User: Here are the sequences, the target first and then the antibody as VH and VL.
Target, a germin-like protein from Malpighiales, possibly one domain of it: MNSTLFFCIFLSTCIDICLSDSDNLQDTCPTATTGKQTVFINGFPCKNPNSIVASDFKSSKLSRPGLNTLGLSIARTDLEVNGLMVPHSHPRASEMFFVSTGVVIAGFIDTQTKLFQKTLKAGEVFVFPQGLLHFCINDGFNSAVVFSVLNSQNPGVVKIADAIV
Starting antibody, the first baseline: VH: EVQLLESGGGLVQPGGSLRLSCAASGFTVSSDIMSWVRQAPGKGLEWVSAIFRYSGSTYYADSVKGRFTISRDNSKNTLYLQMNSLRAEDTAVYYCARTHYVKGKRDELWGRGTLVTVSS VL: QSVLTQPPSVSAAPGQKVTISCSGSSSIPGDDKFSWYQQLPGTAPKLLIYDNNKRPSGIPDRFSGSKSGTSATLGITGLQTGDEADYYCGTNLVDTETSVFGGGTKLTVL

Co-folded model of the target and the binder:
Amino acid sequence: MNSTLFFCIFLSTCIDICLSDSDNLQDTCPTATTGKQTVFINGFPCKNPNSIVASDFKSSKLSRPGLNTLGLSIARTDLEVNGLMVPHSHPRASEMFFVSTGVVIAGFIDTQTKLFQKTLKAGEVFVFPQGLLHFCINDGFNSAVVFSVLNSQNPGVVKIADAIV
Amino acid sequence: EVQLLESGGGLVQPGGSLRLSCAASGFTVSSDIMSWVRQAPGKGLEWVSAIFRYSGSTYYADSVKGRFTISRDNSKNTLYLQMNSLRAEDTAVYYCARTHYVKGKRDELWGRGTLVTVSS
Amino acid sequence: QSVLTQPPSVSAAPGQKVTISCSGSSSIPGDDKFSWYQQLPGTAPKLLIYDNNKRPSGIPDRFSGSKSGTSATLGITGLQTGDEADYYCGTNLVDTETSVFGGGTKLTVL
Repeated sequence: MNSTLFFCIFLSTCIDICLSDSDNLQDTCPTATTGKQTVFINGFPCKNPNSIVASDFKSSKLSRPGLNTLGLSIARTDLEVNGLMVPHSHPRASEMFFVSTGVVIAGFIDTQTKLFQKTLKAGEVFVFPQGLLHFCINDGFNSAVVFSVLNSQNPGVVKIADAIV
Repeated sequence: EVQLLESGGGLVQPGGSLRLSCAASGFTVSSDIMSWVRQAPGKGLEWVSAIFRYSGSTYYADSVKGRFTISRDNSKNTLYLQMNSLRAEDTAVYYCARTHYVKGKRDELWGRGTLVTVSS
Repeated sequence: QSVLTQPPSVSAAPGQKVTISCSGSSSIPGDDKFSWYQQLPGTAPKLLIYDNNKRPSGIPDRFSGSKSGTSATLGITGLQTGDEADYYCGTNLVDTETSVFGGGTKLTVL
């Protein structure tokens, strides 16, 4: 094999790897908890497709679902009156913030330290851009229930360290 | 040592105006939800208005909406109720109240009230 | 017509238990939480119970509250003559960010 042919084969192989189909091998990847696994997506073992059932897609908690490829997460937060969702950021996700009940103030600070803040009532939505510091406080008379939808199953959380004050 | 003291009540003719004041001491008036509650002579309590801590959003009972305005002056640590277009049915003792929450525990402080009489 | 309905009066002897009811009309959202207030003669109201069954600091445990559906109950055990007062239920309406009180119940300690 001459050097030119070997370089052409190597480039073709690297290009194929770099351009390979990023579609998952299975339509779904509910996390496997037992047994030998032959398929991993994003480092998580998948259930055998023939053993997947409807209950694999149910969660009793609004946190990380068992689906590795979902690309979404949802959270419910209950805030007591004057309750504070302390300032934090999600390095790997934007967040759509929905007020189910109550009156809350939600805000974020951009990279130029400008504050964007609004009072939200039930039925209203606010967006926290990816990676930005954001917060929420219950301003009303009643406990507030808010839901968040994040465009990652693993959004991450970074909180302000107490020592930095 | 927290206290609330209402003032500004008195006799006024129908269609007149009054401004009630509620002086706060021992806490900052903007730190909690502040409310006005009234009680007509011999009658029960009726919630009138509130101003929310952070937004400063104001809310009113239907019976006073458009006629009454709640406000606060943080430099004077005072809550106000501006009452316009007064009616005989507005005759009551007016209380100011503070609703305070710490770690999910609610505490309330009420003033002693100020009498408003609307009569010709 | 009141959104919250209370009996106009109740009575009991010292040392006994009494309950005071508060019935919400069909217009009250089912998730609202109830509060209870005591008003002694000639004084401002005092919060006894919030969030259906919680007591503020300084309120003795002989005062208790409960909720069933849109109705609330205040219980007072070990009645004292100093408990003779008017008692009001209240709730914060989620839909309007407003508050309402019941018509009040006069407790007489005989």
Where does the antibody sit?

Advisor: It covers a patch built from strands and loops. F141 is the target's most shared contact: VH I33, W47, A50 and F52 pack against it, as does VL N92. Around it, F52 also reaches V103, D139 and G140. VH Y54 packs on I105, I137 and D139, while VH S55 packs on I105 and T119 and hydrogen-bonds to D139. VH R53 lies on N82 and VH Y101 on V81. From VL, V94 meets T101 and E97 meets V103. Residues are numbered straight along each chain. The structures and binding effects discussed here all come from computation; none has been measured.

User: Start with VH G104→D, in CDR-H3. What does this substitution do?

Advisor: It is predicted to leave binding about where it was, so the baseline stays as it is. G104 only grazes the target's E80, and D104 has no steady contact at all. VL K33 gains a salt bridge with E80 in the new model. One plausible reading is that this gain is offset by placing a second negative charge near E80, since like charges repel.

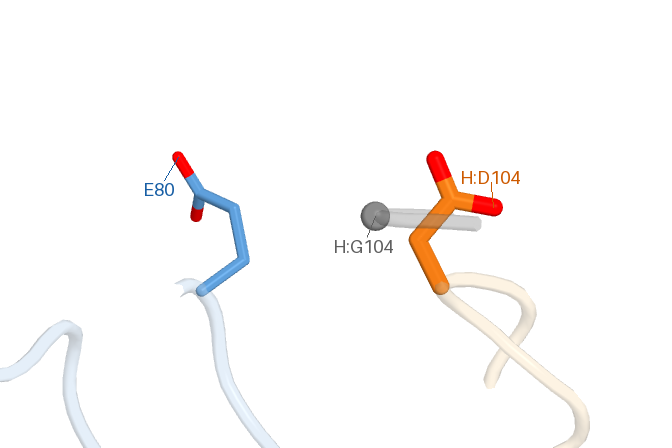
VH G104→D beside the target's E80, with the old side chain in gray, the new one in orange and the target in blue. The close-ups each come from a single predicted structure, whose polar contacts are dashed; some don't hold up in repeat predictions, and the text doesn't count them.

User: The next round pairs VH S35→Y, in CDR-H1, with VL S99→Y, in CDR-L3. Does the pair help?

Advisor: No, the pair is predicted to diminish binding, and neither substitution is kept. Both serines lightly touch F141 in the baseline. The tyrosines cannot be placed with confidence, so their new contacts are unknown. Tyrosine is far larger than serine, and crowding around F141 may be the problem, but the round can't say which position is at fault.

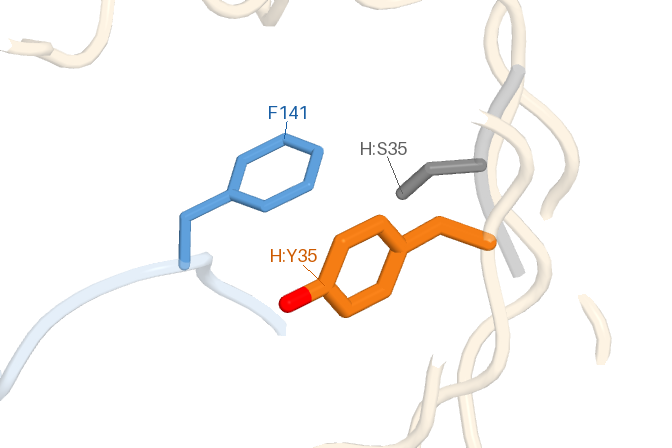
VH S35→Y, shown with the target's F141.

User: Now VH D32→P, in CDR-H1, together with VL D51→R, in CDR-L2. How does that round come out?

Advisor: This version is expected to be a much weaker binder, and the baseline is unchanged. Neither aspartate has a steady contact with the target to lose, and the replacements have no reliable placement. The contacts therefore don't explain the drop. Proline does restrict a backbone, so a disturbed CDR-H1 is possible, but the arginine could equally be responsible.

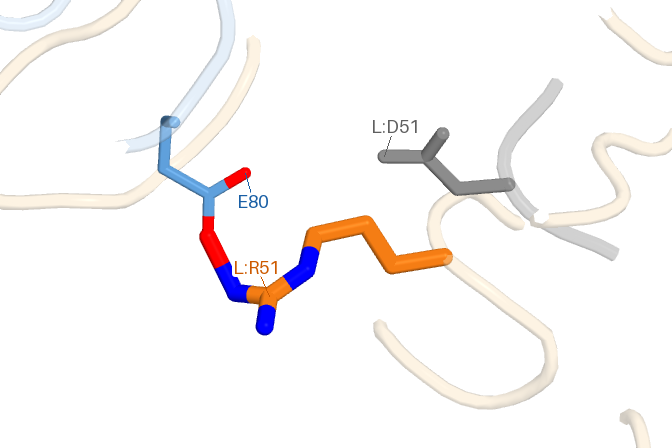
VL D51→R, shown with the target's E80.

User: What about two positions in CDR-H2, VH A50→L plus Y54→V?

Advisor: Binding is predicted to fall sharply, so both substitutions are dropped. In the baseline, A50 is a small residue against F141, and Y54 spreads over I105, I137 and D139 while its backbone hydrogen-bonds to D139. The modelled replacements are too uncertain to read contact by contact. Valine is smaller than tyrosine and has no aromatic ring, so lost surface at position 54 may contribute, as may the extra bulk at position 50. The two effects remain tangled.

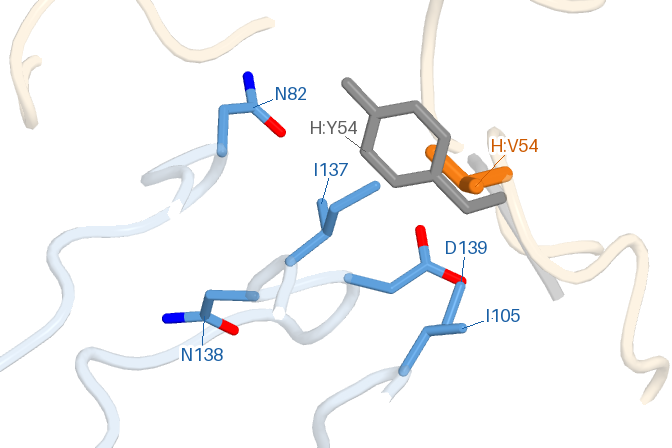
VH Y54→V, shown with the target's N82, I105, I137, N138 and D139.

User: Staying in CDR-H2, the next round joins VH F52→R and R53→K. What changes?

Advisor: Very little: predicted binding is about level with the baseline, which stands. F52 packs on V103, D139, G140 and F141. R52 keeps the last three, gives up V103, and adds a side-chain hydrogen bond to the backbone of D139. K53 still packs on N82, as R53 does. Elsewhere, VL N92 gains a hydrogen bond to the backbone of F141, while VH S55 loses its packing on I105 and T119. The likeliest reading is an even trade, with new polar contacts paying for lost packing.

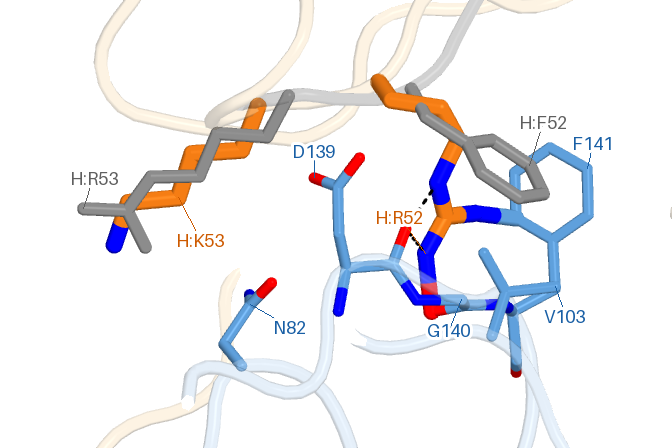
VH F52→R and R53→K, shown with the target's N82, V103, D139, G140 and F141.

User: Position 52 comes up again, as VH F52→L, this time with VL D95→K in CDR-L3. Where does that land?

Advisor: It is predicted to boost binding, and both substitutions enter the baseline. L52 holds the same four target residues as F52: V103, D139, G140 and F141. The side chain of VH R53 also gains a hydrogen bond to the backbone of G140. Leucine is greasy like phenylalanine but smaller, so it may fill this spot with less crowding. K95, like D95, has no steady contact with the target, yet it reverses a charge near the interface, so its share of the gain can't be ruled out.

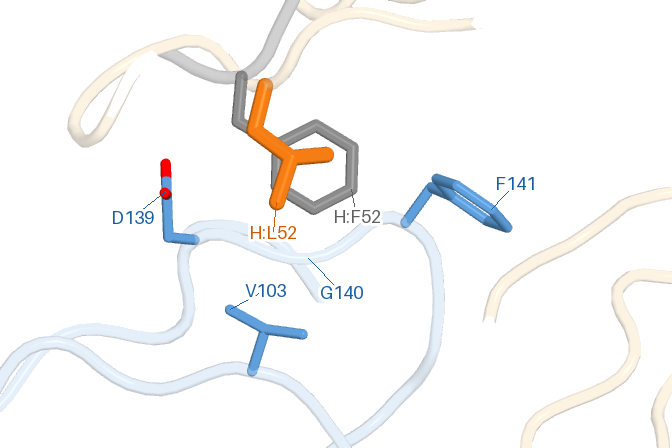
VH F52→L, shown with the target's V103, D139, G140 and F141.

User: With L52 and K95 in place, what does VH Y54→R do?

Advisor: On its own, this substitution is expected to bind about as well as the baseline, and Y54 stays. R54 keeps the hydrogen bond to N82, the packing on I105, I137 and D139, and the backbone hydrogen bond to D139. It adds a salt bridge with D139, as its positive charge allows, but no longer packs on N82. The new charge pair probably does no more than make up for the lost aromatic ring.

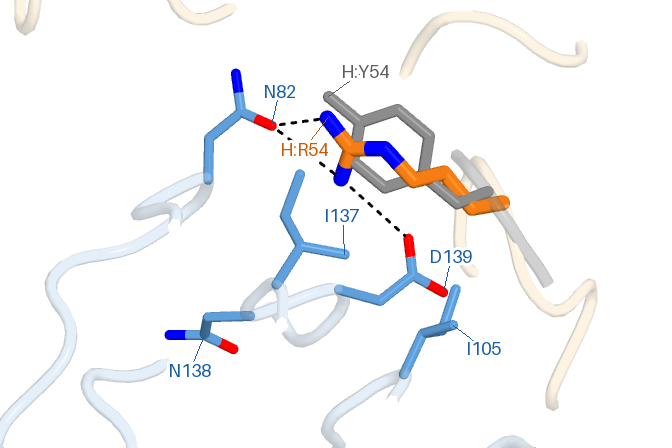
VH Y54→R, shown with the target's N82, I105, I137, N138 and D139.

User: Back to CDR-L3, with VL S99→P alone. Is proline any use there?

Advisor: Yes, S99→P is predicted to boost binding, and it joins the baseline. In the current model S99 has no steady contact, whereas P99 packs on F141. Nearby, the backbone of VL N92 gains a hydrogen bond to N142, and VL E97 now packs on G102. Proline is compact and nonpolar, which suits a place beside an aromatic residue, and its rigidity may help hold the loop in this shape.

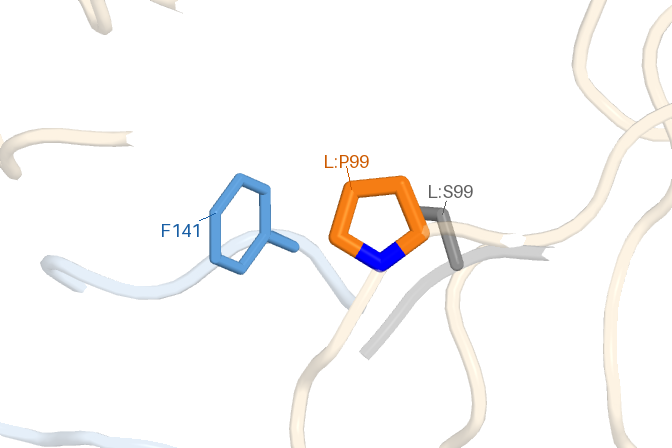
VL S99→P, shown with the target's F141.

User: The next round moves to CDR-H3, with VH T99→D plus V102→Y. What is the prediction?

Advisor: The pair is expected to be a stronger binder, and both substitutions are carried forward. The contacts account for little of this. D99, like T99, has no steady contact with the target, and Y102 gains only a light touch on N82, where V102 has none. Tyrosine's larger, partly polar side chain could suit the polar N82, but the credit can't be divided between the two positions.

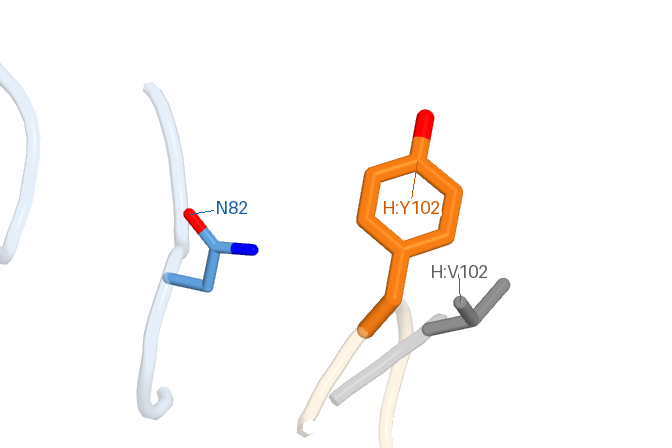
VH V102→Y, shown with the target's N82.

User: How does that baseline respond to VH S31→D, in CDR-H1, with VH S57→D, in CDR-H2?

Advisor: Predicted binding hardly moves, so neither is adopted. Position 31 has no steady contact before or after. Position 57 grazes T119 as serine and still does as aspartate, while neighboring VH S55 loses its packing on T119. Both sites appear to lie at the margin of the interface, where added negative charge finds no clear partner.

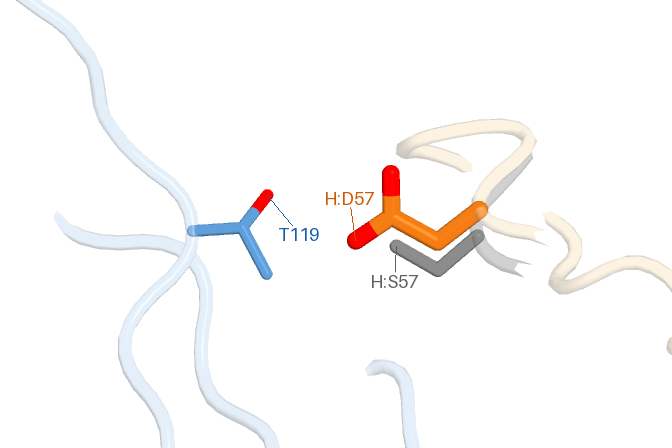
VH S57→D, shown with the target's T119.

User: And VH S57→D combined with VH H100→K, in CDR-H3?

Advisor: Again the prediction is about even with the baseline, which keeps S57 and H100. D57 has the same faint contact with T119 as the serine, and neither H100 nor K100 makes a steady contact. With so little changed at the surface, a flat result is unsurprising.

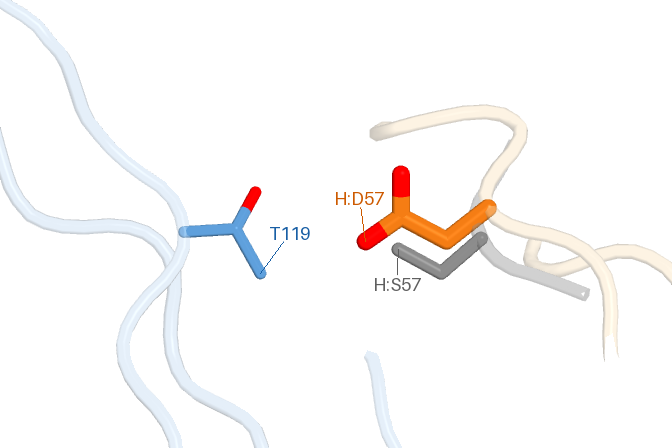
VH S57→D, shown with the target's T119.

User: Does VH S57→D fare differently beside VL I28→V, in CDR-L1?

Advisor: No real difference is expected, and the baseline holds. D57 still only brushes T119. VL position 28 is away from any steady target contact with either residue, and isoleucine to valine is a small trim between two greasy side chains.

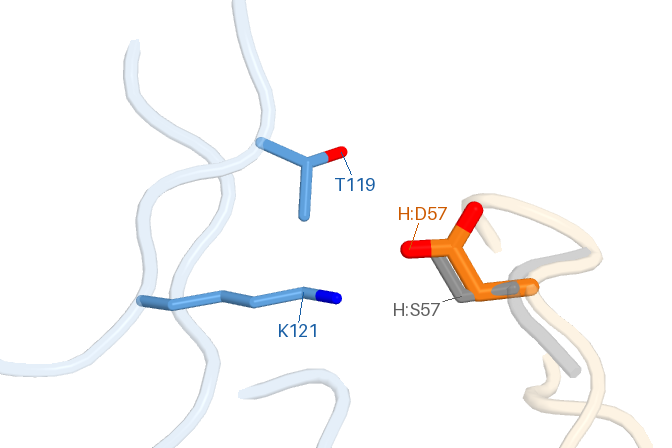
VH S57→D, shown with the target's T119 and K121.

User: Then keep VL I28→V, but pair it with VH K103→G in CDR-H3. What happens?

Advisor: This pair too is predicted to bind about as well as the baseline, and it is not taken up. K103 only skims E80, and G103 does the same. A lysine could in principle pair with that glutamate, but the model shows no salt bridge, so removing the positive charge seems to cost little.

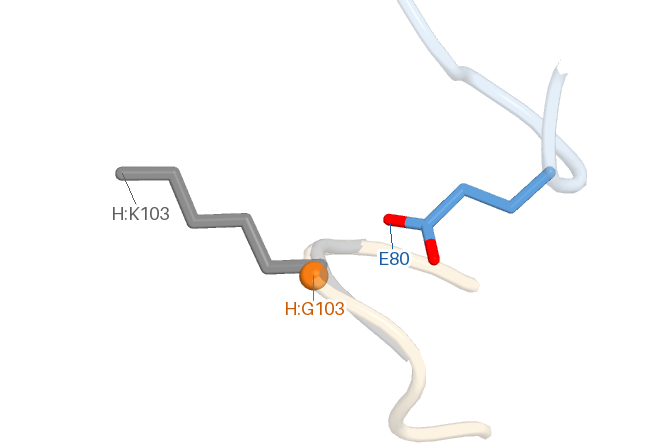
VH K103→G, shown with the target's E80.

User: What does VH S57→D do with nothing else changed?

Advisor: By itself it leaves predicted binding essentially unchanged, and S57 remains. The slight contact with T119 persists, though VH S55 again loses its packing there. This isolates the substitution: aspartate at position 57 looks tolerated rather than useful.

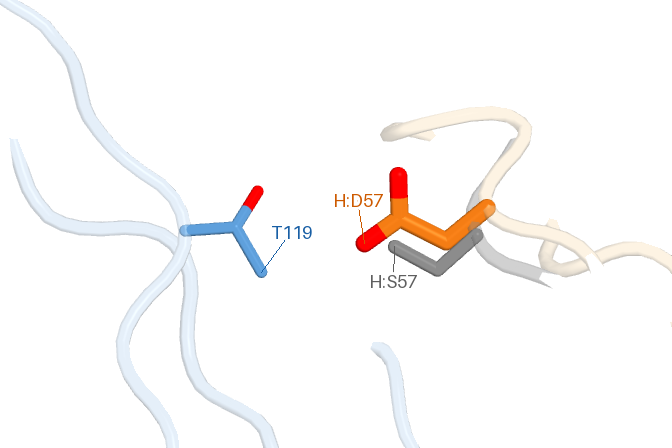
VH S57→D alone, shown with the target's T119.

User: Now VH Y101→F, in CDR-H3, with VL P99→I, in CDR-L3. Both look like modest swaps. Are they?

Advisor: Not according to the prediction, which has binding diminished by a wide margin; Y101 and P99 stay. The direct contacts look intact: F101 packs on V81 and keeps its backbone hydrogen bond to N82, and I99 still packs on F141. The changes are around them. VL E97 loses its packing on G102 and its side-chain hydrogen bond to the backbone of F141, and VL N92 swaps its backbone hydrogen bond to N142 for side-chain ones to N142 and the backbone of F141. VH R53 also gains a hydrogen bond to N82. Losing proline's rigidity may have let CDR-L3 shift, but the missing tyrosine hydroxyl could matter as well, and the contacts don't settle it.

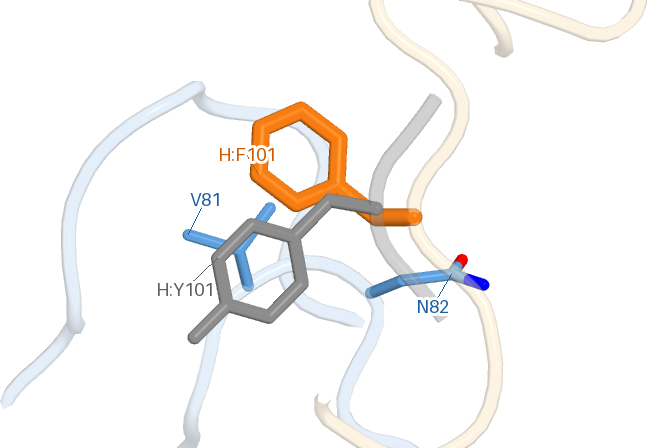
VH Y101→F, shown with the target's V81 and N82.

User: And VH K103→G on its own?

Advisor: It is predicted to make no appreciable difference, so K103 stays. Glycine skims E80 just as lysine does, which fits a position that contributes little to the interface.

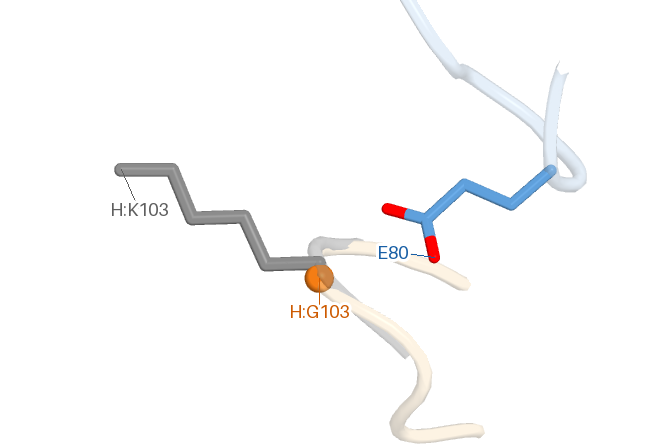
VH K103→G alone, shown with the target's E80.

User: So which design stands at the end?

Advisor: The best is the baseline carrying VH F52→L, T99→D and V102→Y with VL D95→K and S99→P. It is predicted to bind far better than the starting antibody, though its modelled interface is only moderately certain.
Final design: VH: EVQLLESGGGLVQPGGSLRLSCAASGFTVSSDIMSWVRQAPGKGLEWVSAILRYSGSTYYADSVKGRFTISRDNSKNTLYLQMNSLRAEDTAVYYCARDHYYKGKRDELWGRGTLVTVSS VL: QSVLTQPPSVSAAPGQKVTISCSGSSSIPGDDKFSWYQQLPGTAPKLLIYDNNKRPSGIPDRFSGSKSGTSATLGITGLQTGDEADYYCGTNLVKTETPVFGGGTKLTVL

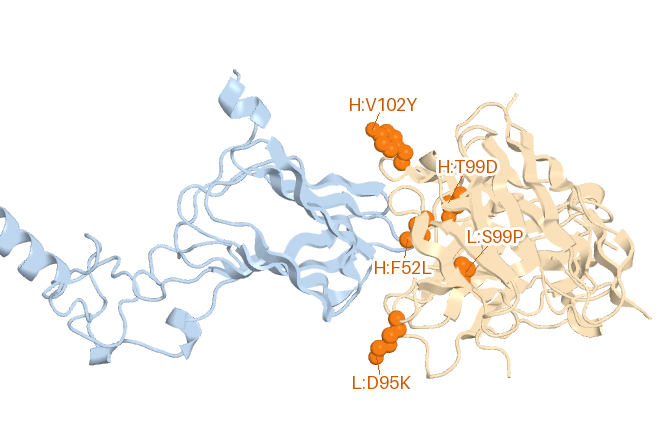
The whole final complex, with the target in pale blue, the antibody in pale orange and the side chains that differ from the start as orange spheres.

User: What does this target want from a binder?

Advisor: The predictions favor a compact, mostly greasy surface around F141, ringed by polar contacts. VH I33, A50 and L52 and VL P99 all pack on F141. At VH 52, leucine does well, though it came in with VL D95→K; arginine, tried with R53→K, only holds level. At VL 99, proline is the best-supported choice, since it was tested alone. Tyrosine and isoleucine there each appeared in a losing pair, so they are suspects rather than proven faults.

VH 54 wants a long side chain that can reach N82, I137 and D139: tyrosine and arginine come out about equal, while valine fell far behind alongside A50→L. Next to it, VH R53 packs on N82 and S55 hydrogen-bonds to D139, so a polar or positive side chain suits that edge. VH Y101 covers V81, and VL E97 and N92 hold the F141 loop through hydrogen bonds, so all three are worth preserving.

Effort is better spent there than at VH 57 or 103, where the substitutions tried change little. Be wary of bulk added close to F141, and of altering several loop positions at once. Distance from the target is no guarantee of safety either: VH D32→P with VL D51→R is predicted to be very costly, although neither original residue has a steady contact.